Target, acetyl-CoA carboxylase from Lacticaseibacillus (possibly a single domain of it): MDKIELSKYSQVIYARAQELFTKHRNTRYWLTVVNERYDQQFNFFFNIVPRGQRHKSIPLHTLERYSLPLLERTVAELRSVLPVTYEFVGFTGMTWPESGRVIQYRREFDE

Starting nanobody (VHH): QVQLVESGGGLVQPGRSLRLSCAASGYSFSILGIAWYRQAPGKQRELVASILSNGKTDYADSVKGRFTISRDNGKNTVYLQMNSLKPEDTAVYYCNVIFSDYWGQGTQVTVSS

Backbone model:
Amino acid sequence: MDKIELSKYSQVIYARAQELFTKHRNTRYWLTVVNERYDQQFNFFFNIVPRGQRHKSIPLHTLERYSLPLLERTVAELRSVLPVTYEFVGFTGMTWPESGRVIQYRREFDE
Amino acid sequence: QVQLVESGGGLVQPGRSLRLSCAASGYSFSILGIAWYRQAPGKQRELVASILSNGKTDYADSVKGRFTISRDNGKNTVYLQMNSLKPEDTAVYYCNVIFSDYWGQGTQVTVSS
């Protein structure tokens, strides 16, 4: 049986993002993943721009297990329940180990 | 993949009550944040109530004190108890996994004499 279930990492990130859900219409949300090479960790930030208000960037979680395969799986899981734009900072020149795709800084944001 | 099924809609007189249900499947239900939206003809879909995985709730000002959102993780179901219904509450009600495009098909609520 190939049932997909969110890992503990995806669950924590999604739970914290939920606390930022707002009733204000036309709020933009996106997620930033930062590769902290010196600290050997990945940091997740949730970005919120309600209509007519300032951009807020809120830390959600630090993935201390520094594993790119784990990150790839975590991001894939998150996209299924949190289908916002994802941006990846500090991944220049890197590729996803399972998919083989280049890790792009930002997708669909300039269009 | 998440599937959502709404039920419990109907035609009721003003001042009466209805309870809507949103049954969810696909992921562990206990982790999902769920919201109820409604859409009246010719209007934009609007948020009615939300319930987070930790049980925290929020409501649109127009329904506060009349509607109560709740969840039963044992039945994979979110409820919307709608008391003191008004004609203005007439709409198709949809449940949604927050931040997502996972929507139910909707259930019609009509409040009329």

The site centred on a target helix carrying Q11, Y14, A15, A17, Q18 and E19, and the following loop with F21, T22, K23 and R25. Around these lay the strand residues Y29 and F46, the N-terminal loop with I4 and L6, and a stretch from S80 to P83. Numbering is sequential along each chain and follows no antibody scheme. All structures and binding effects described here were computed, not measured.

In the starting design, the binder's CDR1 reached the target's N-terminal loop and helix, CDR2 lay against target Q18, E19 and F21, and CDR3 extended from the helix to target P83. The binder's framework met target F21, K23 and R25. This design was the first parent, meaning the best design so far, from which each variant was made and against which it was judged.

The summary for G33F, in CDR1, was a large predicted setback. The glycine had only grazed target Y14 and Q18, and with phenylalanine the binder could not be placed on the target with any confidence. There were thus no new contacts to interpret, but a rigid ring may have needed more room than the target helix allowed.

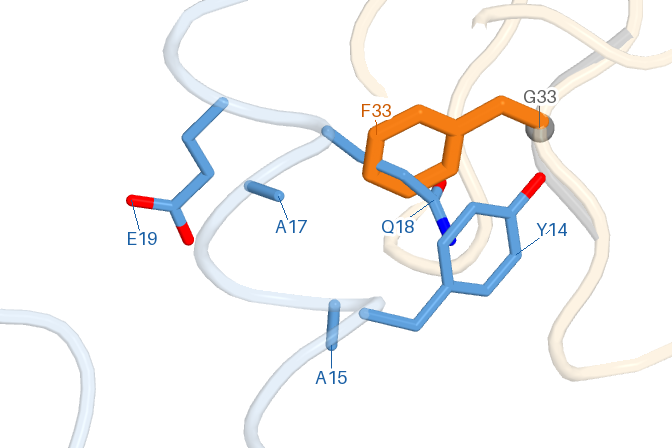
G33F laid onto the parent's pose near target Y14, Q18 and E19, with the old residue in gray, the new side chain in orange and the target in blue. Only one of the repeated predictions is pictured each time, with dashes for its possible hydrogen bonds; the text counts only contacts that most of the models share.

The I98S change in CDR3 was predicted to hurt binding badly. The isoleucine had rested against target Q18 and F21, whereas the serine variant yielded no reliable complex. A small hydroxyl side chain probably could not replace the nonpolar surface that had covered the F21 ring.

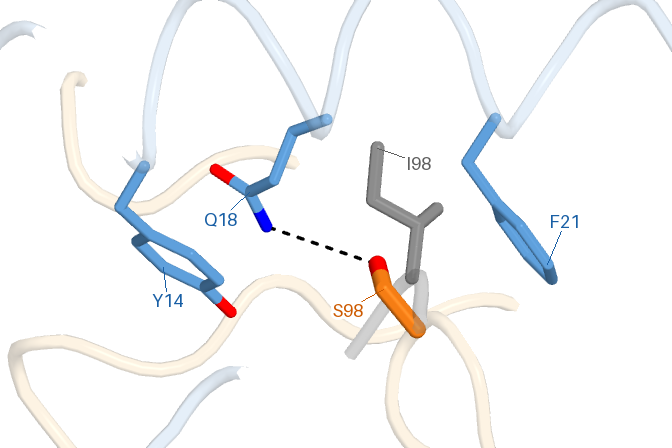
I98S beside target Y14, Q18 and F21.

Y27L, S50K and Y102F together appeared to leave predicted affinity lower. In CDR1, Y27 had lain against target I4, S80 and V81 and hydrogen-bonded to S80; leucine kept only I4. In CDR2, K50 traded the serine's packing on target F21 for a hydrogen bond to its backbone. In CDR3, F102 gave up the tyrosine's packing and hydrogen bond at target S80. The salt bridge from binder D61 to target K23 also went, and this variant could not apportion the loss among the replacements.

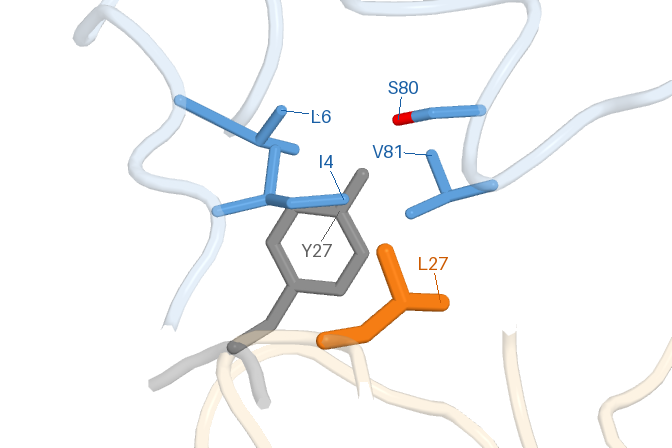
Y27L with target I4, L6, S80 and V81.

Variant Y102F, scored on its own, showed essentially no change in predicted affinity. Removing the hydroxyl again removed the hydrogen bond to the target S80 backbone and left the ring in only faint contact. That bond therefore seemed dispensable, and the preceding loss more likely involved Y27L, S50K or the combination. The parent was kept.

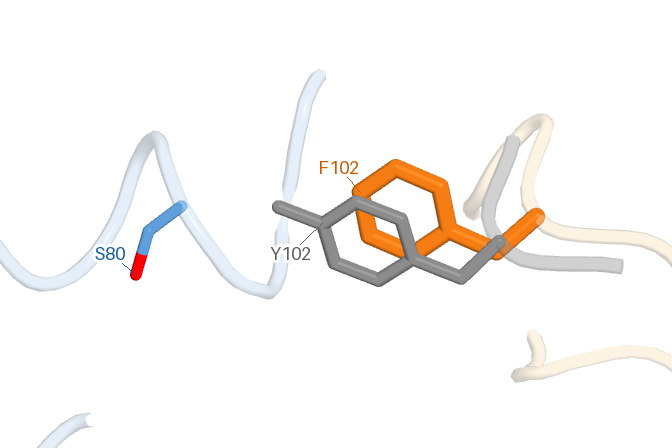
Y102F next to target S80.

For Y59R, in CDR2, the computed result was roughly neutral. The tyrosine had scarcely reached target K23, and the arginine variant hydrogen-bonded to that residue through its own backbone. The new bond made no use of the charged side chain and brought no evident benefit, so the replacement was not retained.

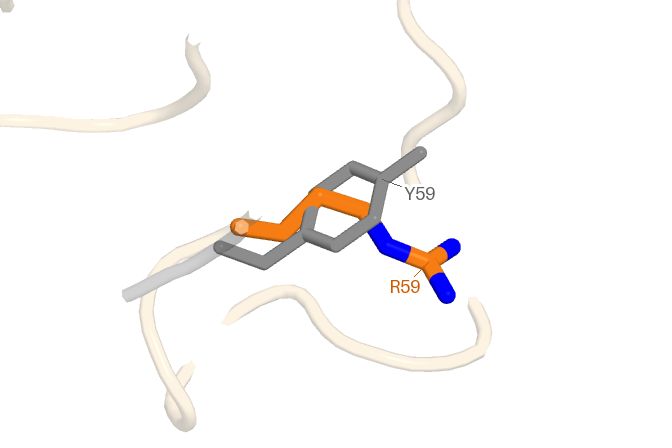
Y59R, with no target residue near enough to be drawn.

The combined Y27I, L52R and K56R change helped predicted binding. I27 kept the nonpolar contacts with target I4 and V81 while letting go of S80. In CDR2, L52 had packed against target Q18 and E19; arginine still lay on Q18 and added hydrogen bonds to the backbone of Q18 and F21. K56 had made no lasting contact, but R56 leaned on target E19 and formed a salt bridge with it. Arginine's reach and multiple donors plausibly suited the carbonyls and acid at the end of this helix, although the gain belonged to the set. All three replacements entered the new parent.

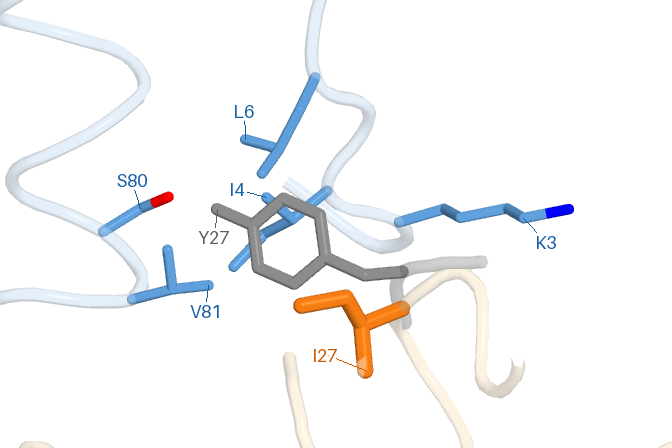
Y27I with target K3, I4, L6, S80 and V81.

I27G seemed to lower affinity in the prediction. Without a side chain, the position lost its hold on target I4 and V81 and merely brushed K3 and I4. Binder S28 gained a hydrogen bond to the target I4 backbone and binder L32 settled on target Y14, but binder I31 and S100 came away from target Q11 and P83, respectively. The loss of nonpolar packing, perhaps with added loop flexibility, apparently outweighed the gains.

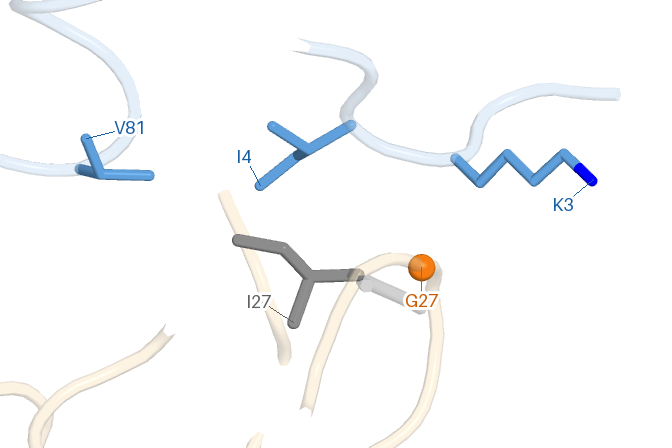
I27G near target K3, I4 and V81.

Variant I31T, also in CDR1, registered a loss in computed affinity. The isoleucine had packed against target L6 and Q11, with its backbone bonded to target Q18. Threonine retained only Q11, and binder S100 again left target P83. Both side chains are β-branched, which suggested that the length and nonpolar character of isoleucine were what counted.

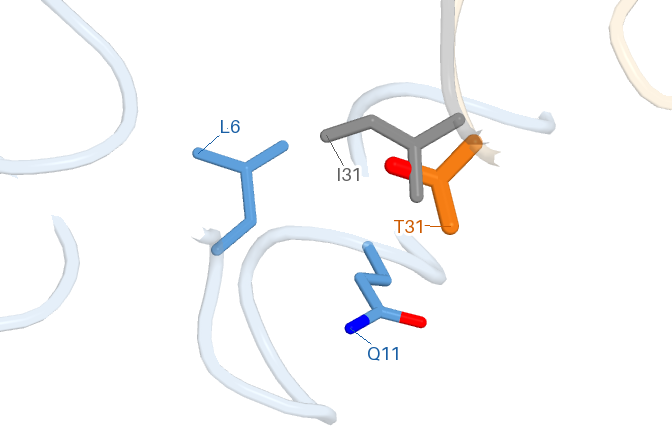
I31T beside target L6 and Q11.

The verdict on S53P, in CDR2, was a predicted setback. Serine had hydrogen-bonded to target Q18 through both backbone and side chain. Proline, which has neither an amide hydrogen nor a hydroxyl, simply rested against it. Binder I31, G33 and R52 also lost hydrogen bonds to target Q18 or Y14. New packing appeared on target Y14 and E19, but apparently could not make up for the disrupted polar network.

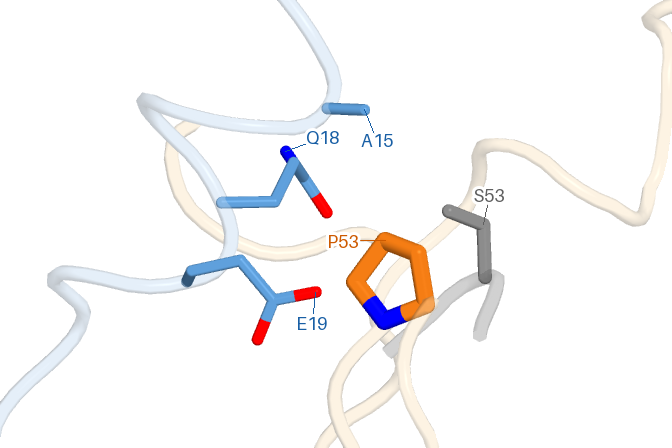
S53P with target A15, Q18 and E19.

The R52L change, which restored the original residue, hurt modelled binding. Leucine still packed on target Q18 but could not bond to the backbone of Q18 or F21, and a new contact between binder L32 and target Y14 did not compensate. This variant isolated one of the three earlier replacements and showed that R52 contributed in this parent, probably through its polar tip.

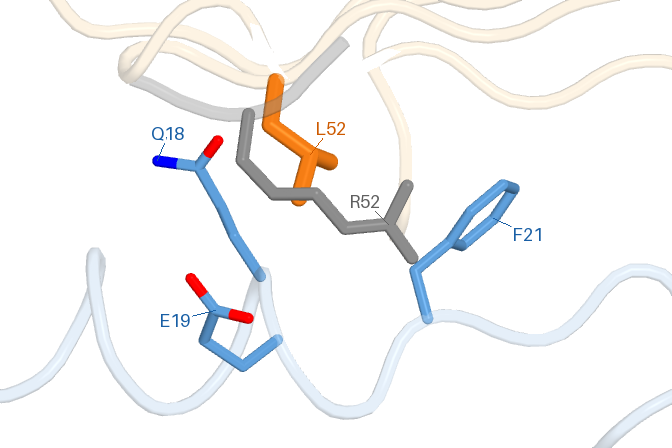
R52L against target Q18, E19 and F21.

G33L, S50M and N54R, made together, appeared to reduce predicted affinity. L33 packed on target Q18 and F21 in place of the glycine's backbone bond to target Y14, and M50 lay on F21 as the serine had. In CDR2, R54 lost the asparagine's hydrogen bond to target E19 and found no stable partner, despite its complementary charge. Binder R52 gained a salt bridge to E19 but lost its Q18 packing and its bond to F21, while binder L47 also left F21. Crowding around that ring was one possible cause, though no replacement could be singled out.

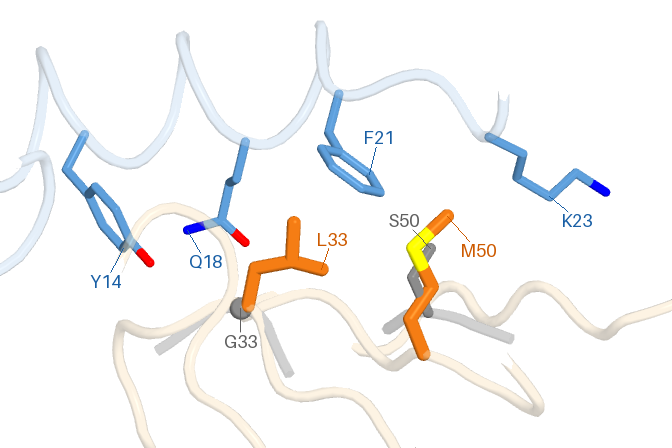
G33L and S50M with target Y14, Q18, F21 and K23.

Variant F99I, in CDR3, came out with lower predicted affinity. The phenylalanine had occupied a largely hydrophobic pocket formed by target A17, Q18, F21, Y29, F46 and L82. Isoleucine no longer reached A17 or Q18 on the helix side, and the bridge from binder D61 to target K23 was lost as well. The pocket seemed to need the full span of the ring, since hydrophobicity alone did not suffice.

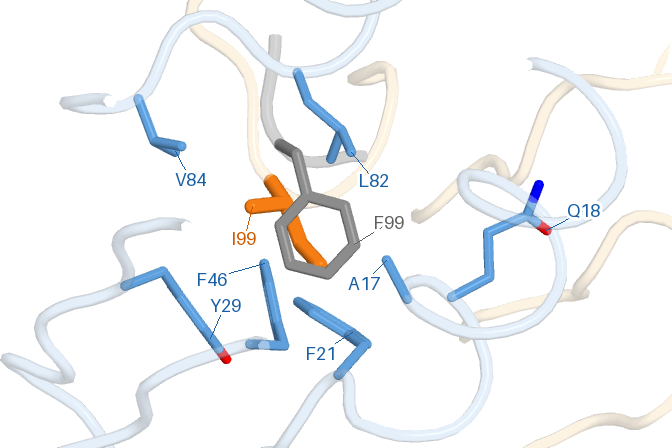
F99I among target A17, Q18, F21, Y29, F46 and L82.

S28T, G33L and R56L added up to a large predicted setback. In CDR1, T28 stayed as marginal to target K3 and I4 as the serine had been, while L33 kept the backbone bond to target Y14 and packed on Q18 and F21. L56 lost both the packing and the salt bridge at target E19. Binder S50 came off target F21 and binder R52 off target Q18, although binder D58 and Y59 picked up target K23. The missing arginine and the bulk at position 33 were both plausible causes. Leucine could evidently be accommodated there, but in both variants carrying it, neighbouring binder residues lost contacts.

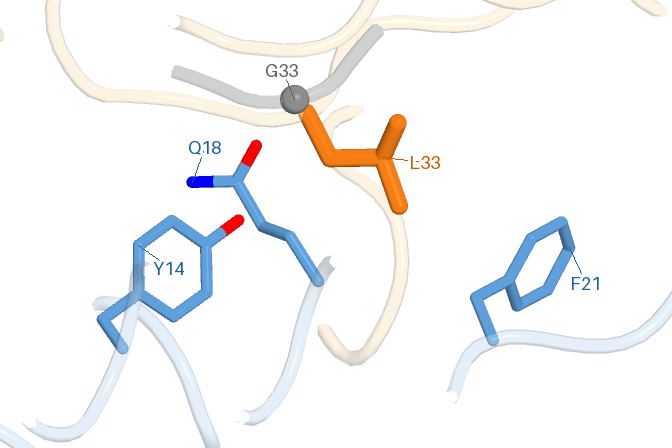
G33L beside target Y14, Q18 and F21.

The A35D change, at the end of CDR1, was computed to hurt binding. Alanine had been only just within reach of target F21. Aspartate pressed against it, and binder S50 lost its own contact with the ring. Burying a carboxylate beside an aromatic side chain, with no charged partner, probably cost more than the closer packing returned.

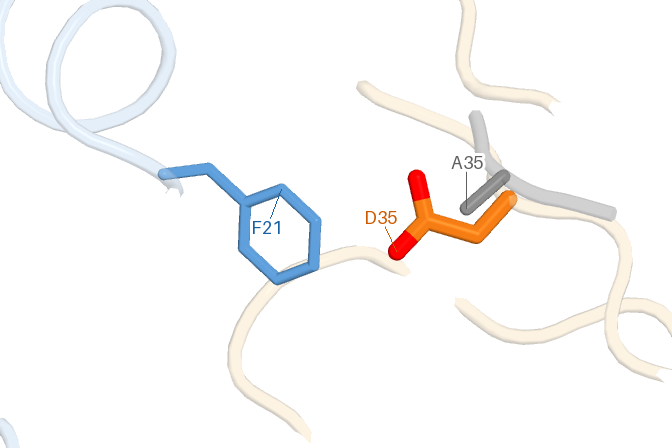
A35D next to target F21.

L32Y, in CDR1, appeared to raise predicted affinity. The leucine had made only glancing contact with target Y14 and Q18, whereas tyrosine packed against target L6, Y14 and V81. Binder R52 and N54 moved onto target E19, and the backbone of binder I98 bonded to target Y14. In exchange, binder I31, G33 and R52 lost hydrogen bonds to target Q18 or Y14. The larger ring seemed to fill an underused hydrophobic patch well enough to pay for that rearrangement, and this variant became the parent.

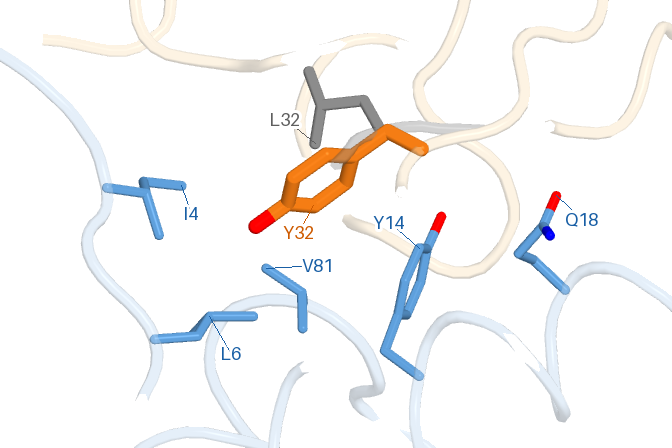
L32Y with target I4, L6, Y14, Q18 and V81.

The variant carrying D58N, I98V and D101P showed a large loss in modelled affinity. In CDR2, N58 exchanged faint contacts with target F21 and K23 for an equally faint one with T22, and gave up a negative charge near the lysine. V98 kept the backbone bond to target Y14 and the packing on F21 but fell short of Q18. P101 gained packing on target P83, though it may have constrained CDR3. These modest contact changes did not explain the size of the loss. Shortening I98 was a suspect, given the serine result, but was not isolated here.

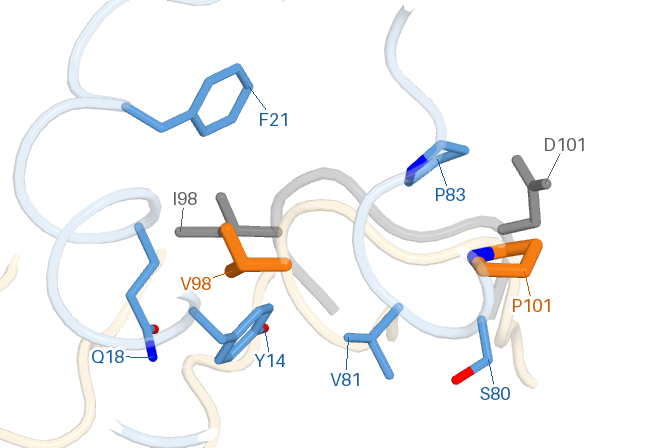
I98V and D101P with target Y14, Q18, F21, S80, V81 and P83.

The outcome for N54S was a predicted improvement. In this parent the asparagine had only packed against target E19, while serine hydrogen-bonded to it through both backbone and side chain. The backbone of binder S53 also bonded to E19, and binder R56 bonded to the E19 backbone. The shorter side chain probably let the CDR2 turn close around the glutamate. S54 was carried into the next parent.

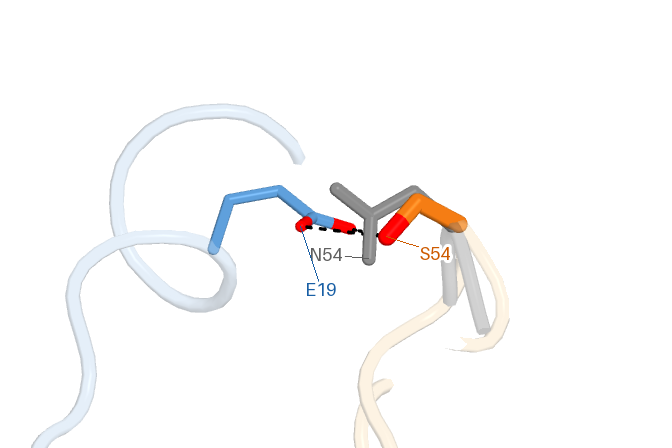
N54S beside target E19.

The S54D change worked against predicted binding. Aspartate put a negative charge right beside target E19, and the hydrogen bonds that binder S54 and S53 had made to it disappeared. Binder R52 regained its bond to the target F21 backbone, which was not enough. Charge repulsion and the loss of a donor were the likely causes. Taken with the asparagine and arginine variants, this pointed to a small, neutral donor at position 54.

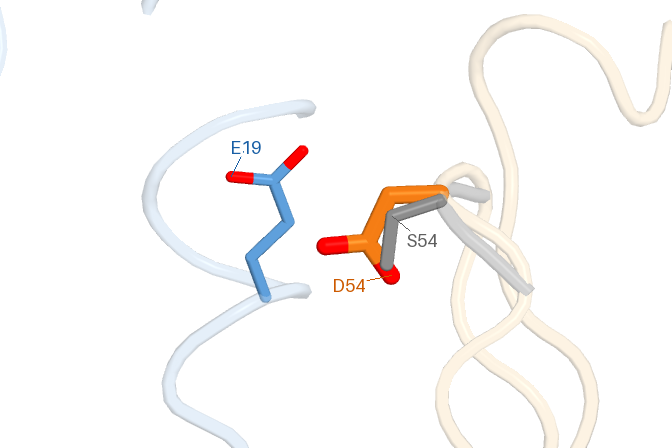
S54D beside target E19.

The best design overall was the N54S variant, carrying Y27I, L32Y, L52R, N54S and K56R. It was predicted to bind far better than the starting nanobody, with a confidently modelled interface.

Final sequence: QVQLVESGGGLVQPGRSLRLSCAASGISFSIYGIAWYRQAPGKQRELVASIRSSGRTDYADSVKGRFTISRDNGKNTVYLQMNSLKPEDTAVYYCNVIFSDYWGQGTQVTVSS

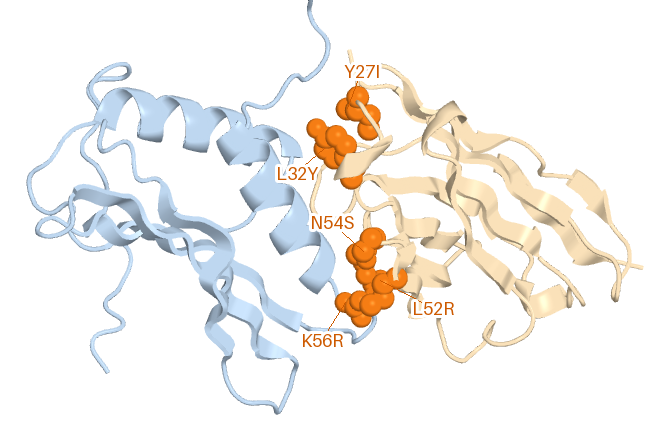
The final complex, with the target in pale blue, the binder in pale orange and the side chains that differ from the start as orange spheres.

The predictions favored a hydrophobic core with a polar edge. In the binder's CDR3, they called for an aromatic ring at 99 to fill the pocket lined by target A17, F21, Y29, F46 and L82, and isoleucine at 98 to cover target Q18 and F21. In CDR1, they favored tyrosine at 32 against target Y14 and V81, isoleucine at 31 by target Q11, and glycine at 33 against the helix. Isoleucine also beat glycine at 27, although it was no longer among the main contacts in the final model.

In CDR2, the predictions favored hydrogen-bond donors around target Q18 and E19, with serines at 53 and 54 flanked by arginines at 52 and 56. In the final model, R52 packed on both target residues and R56 bonded to the E19 backbone; the value of R56 was never tested alone. The framework completed the interface, chiefly through binder L47 on target F21 and K23 and the salt bridge from binder D61 to K23. Binder position 59 and the hydroxyl at 102 seemed to matter little. The predictions weighed against bulk at 33, proline at 53, an acid facing target F21 or E19, and smaller side chains at 27, 31, 98 or 99.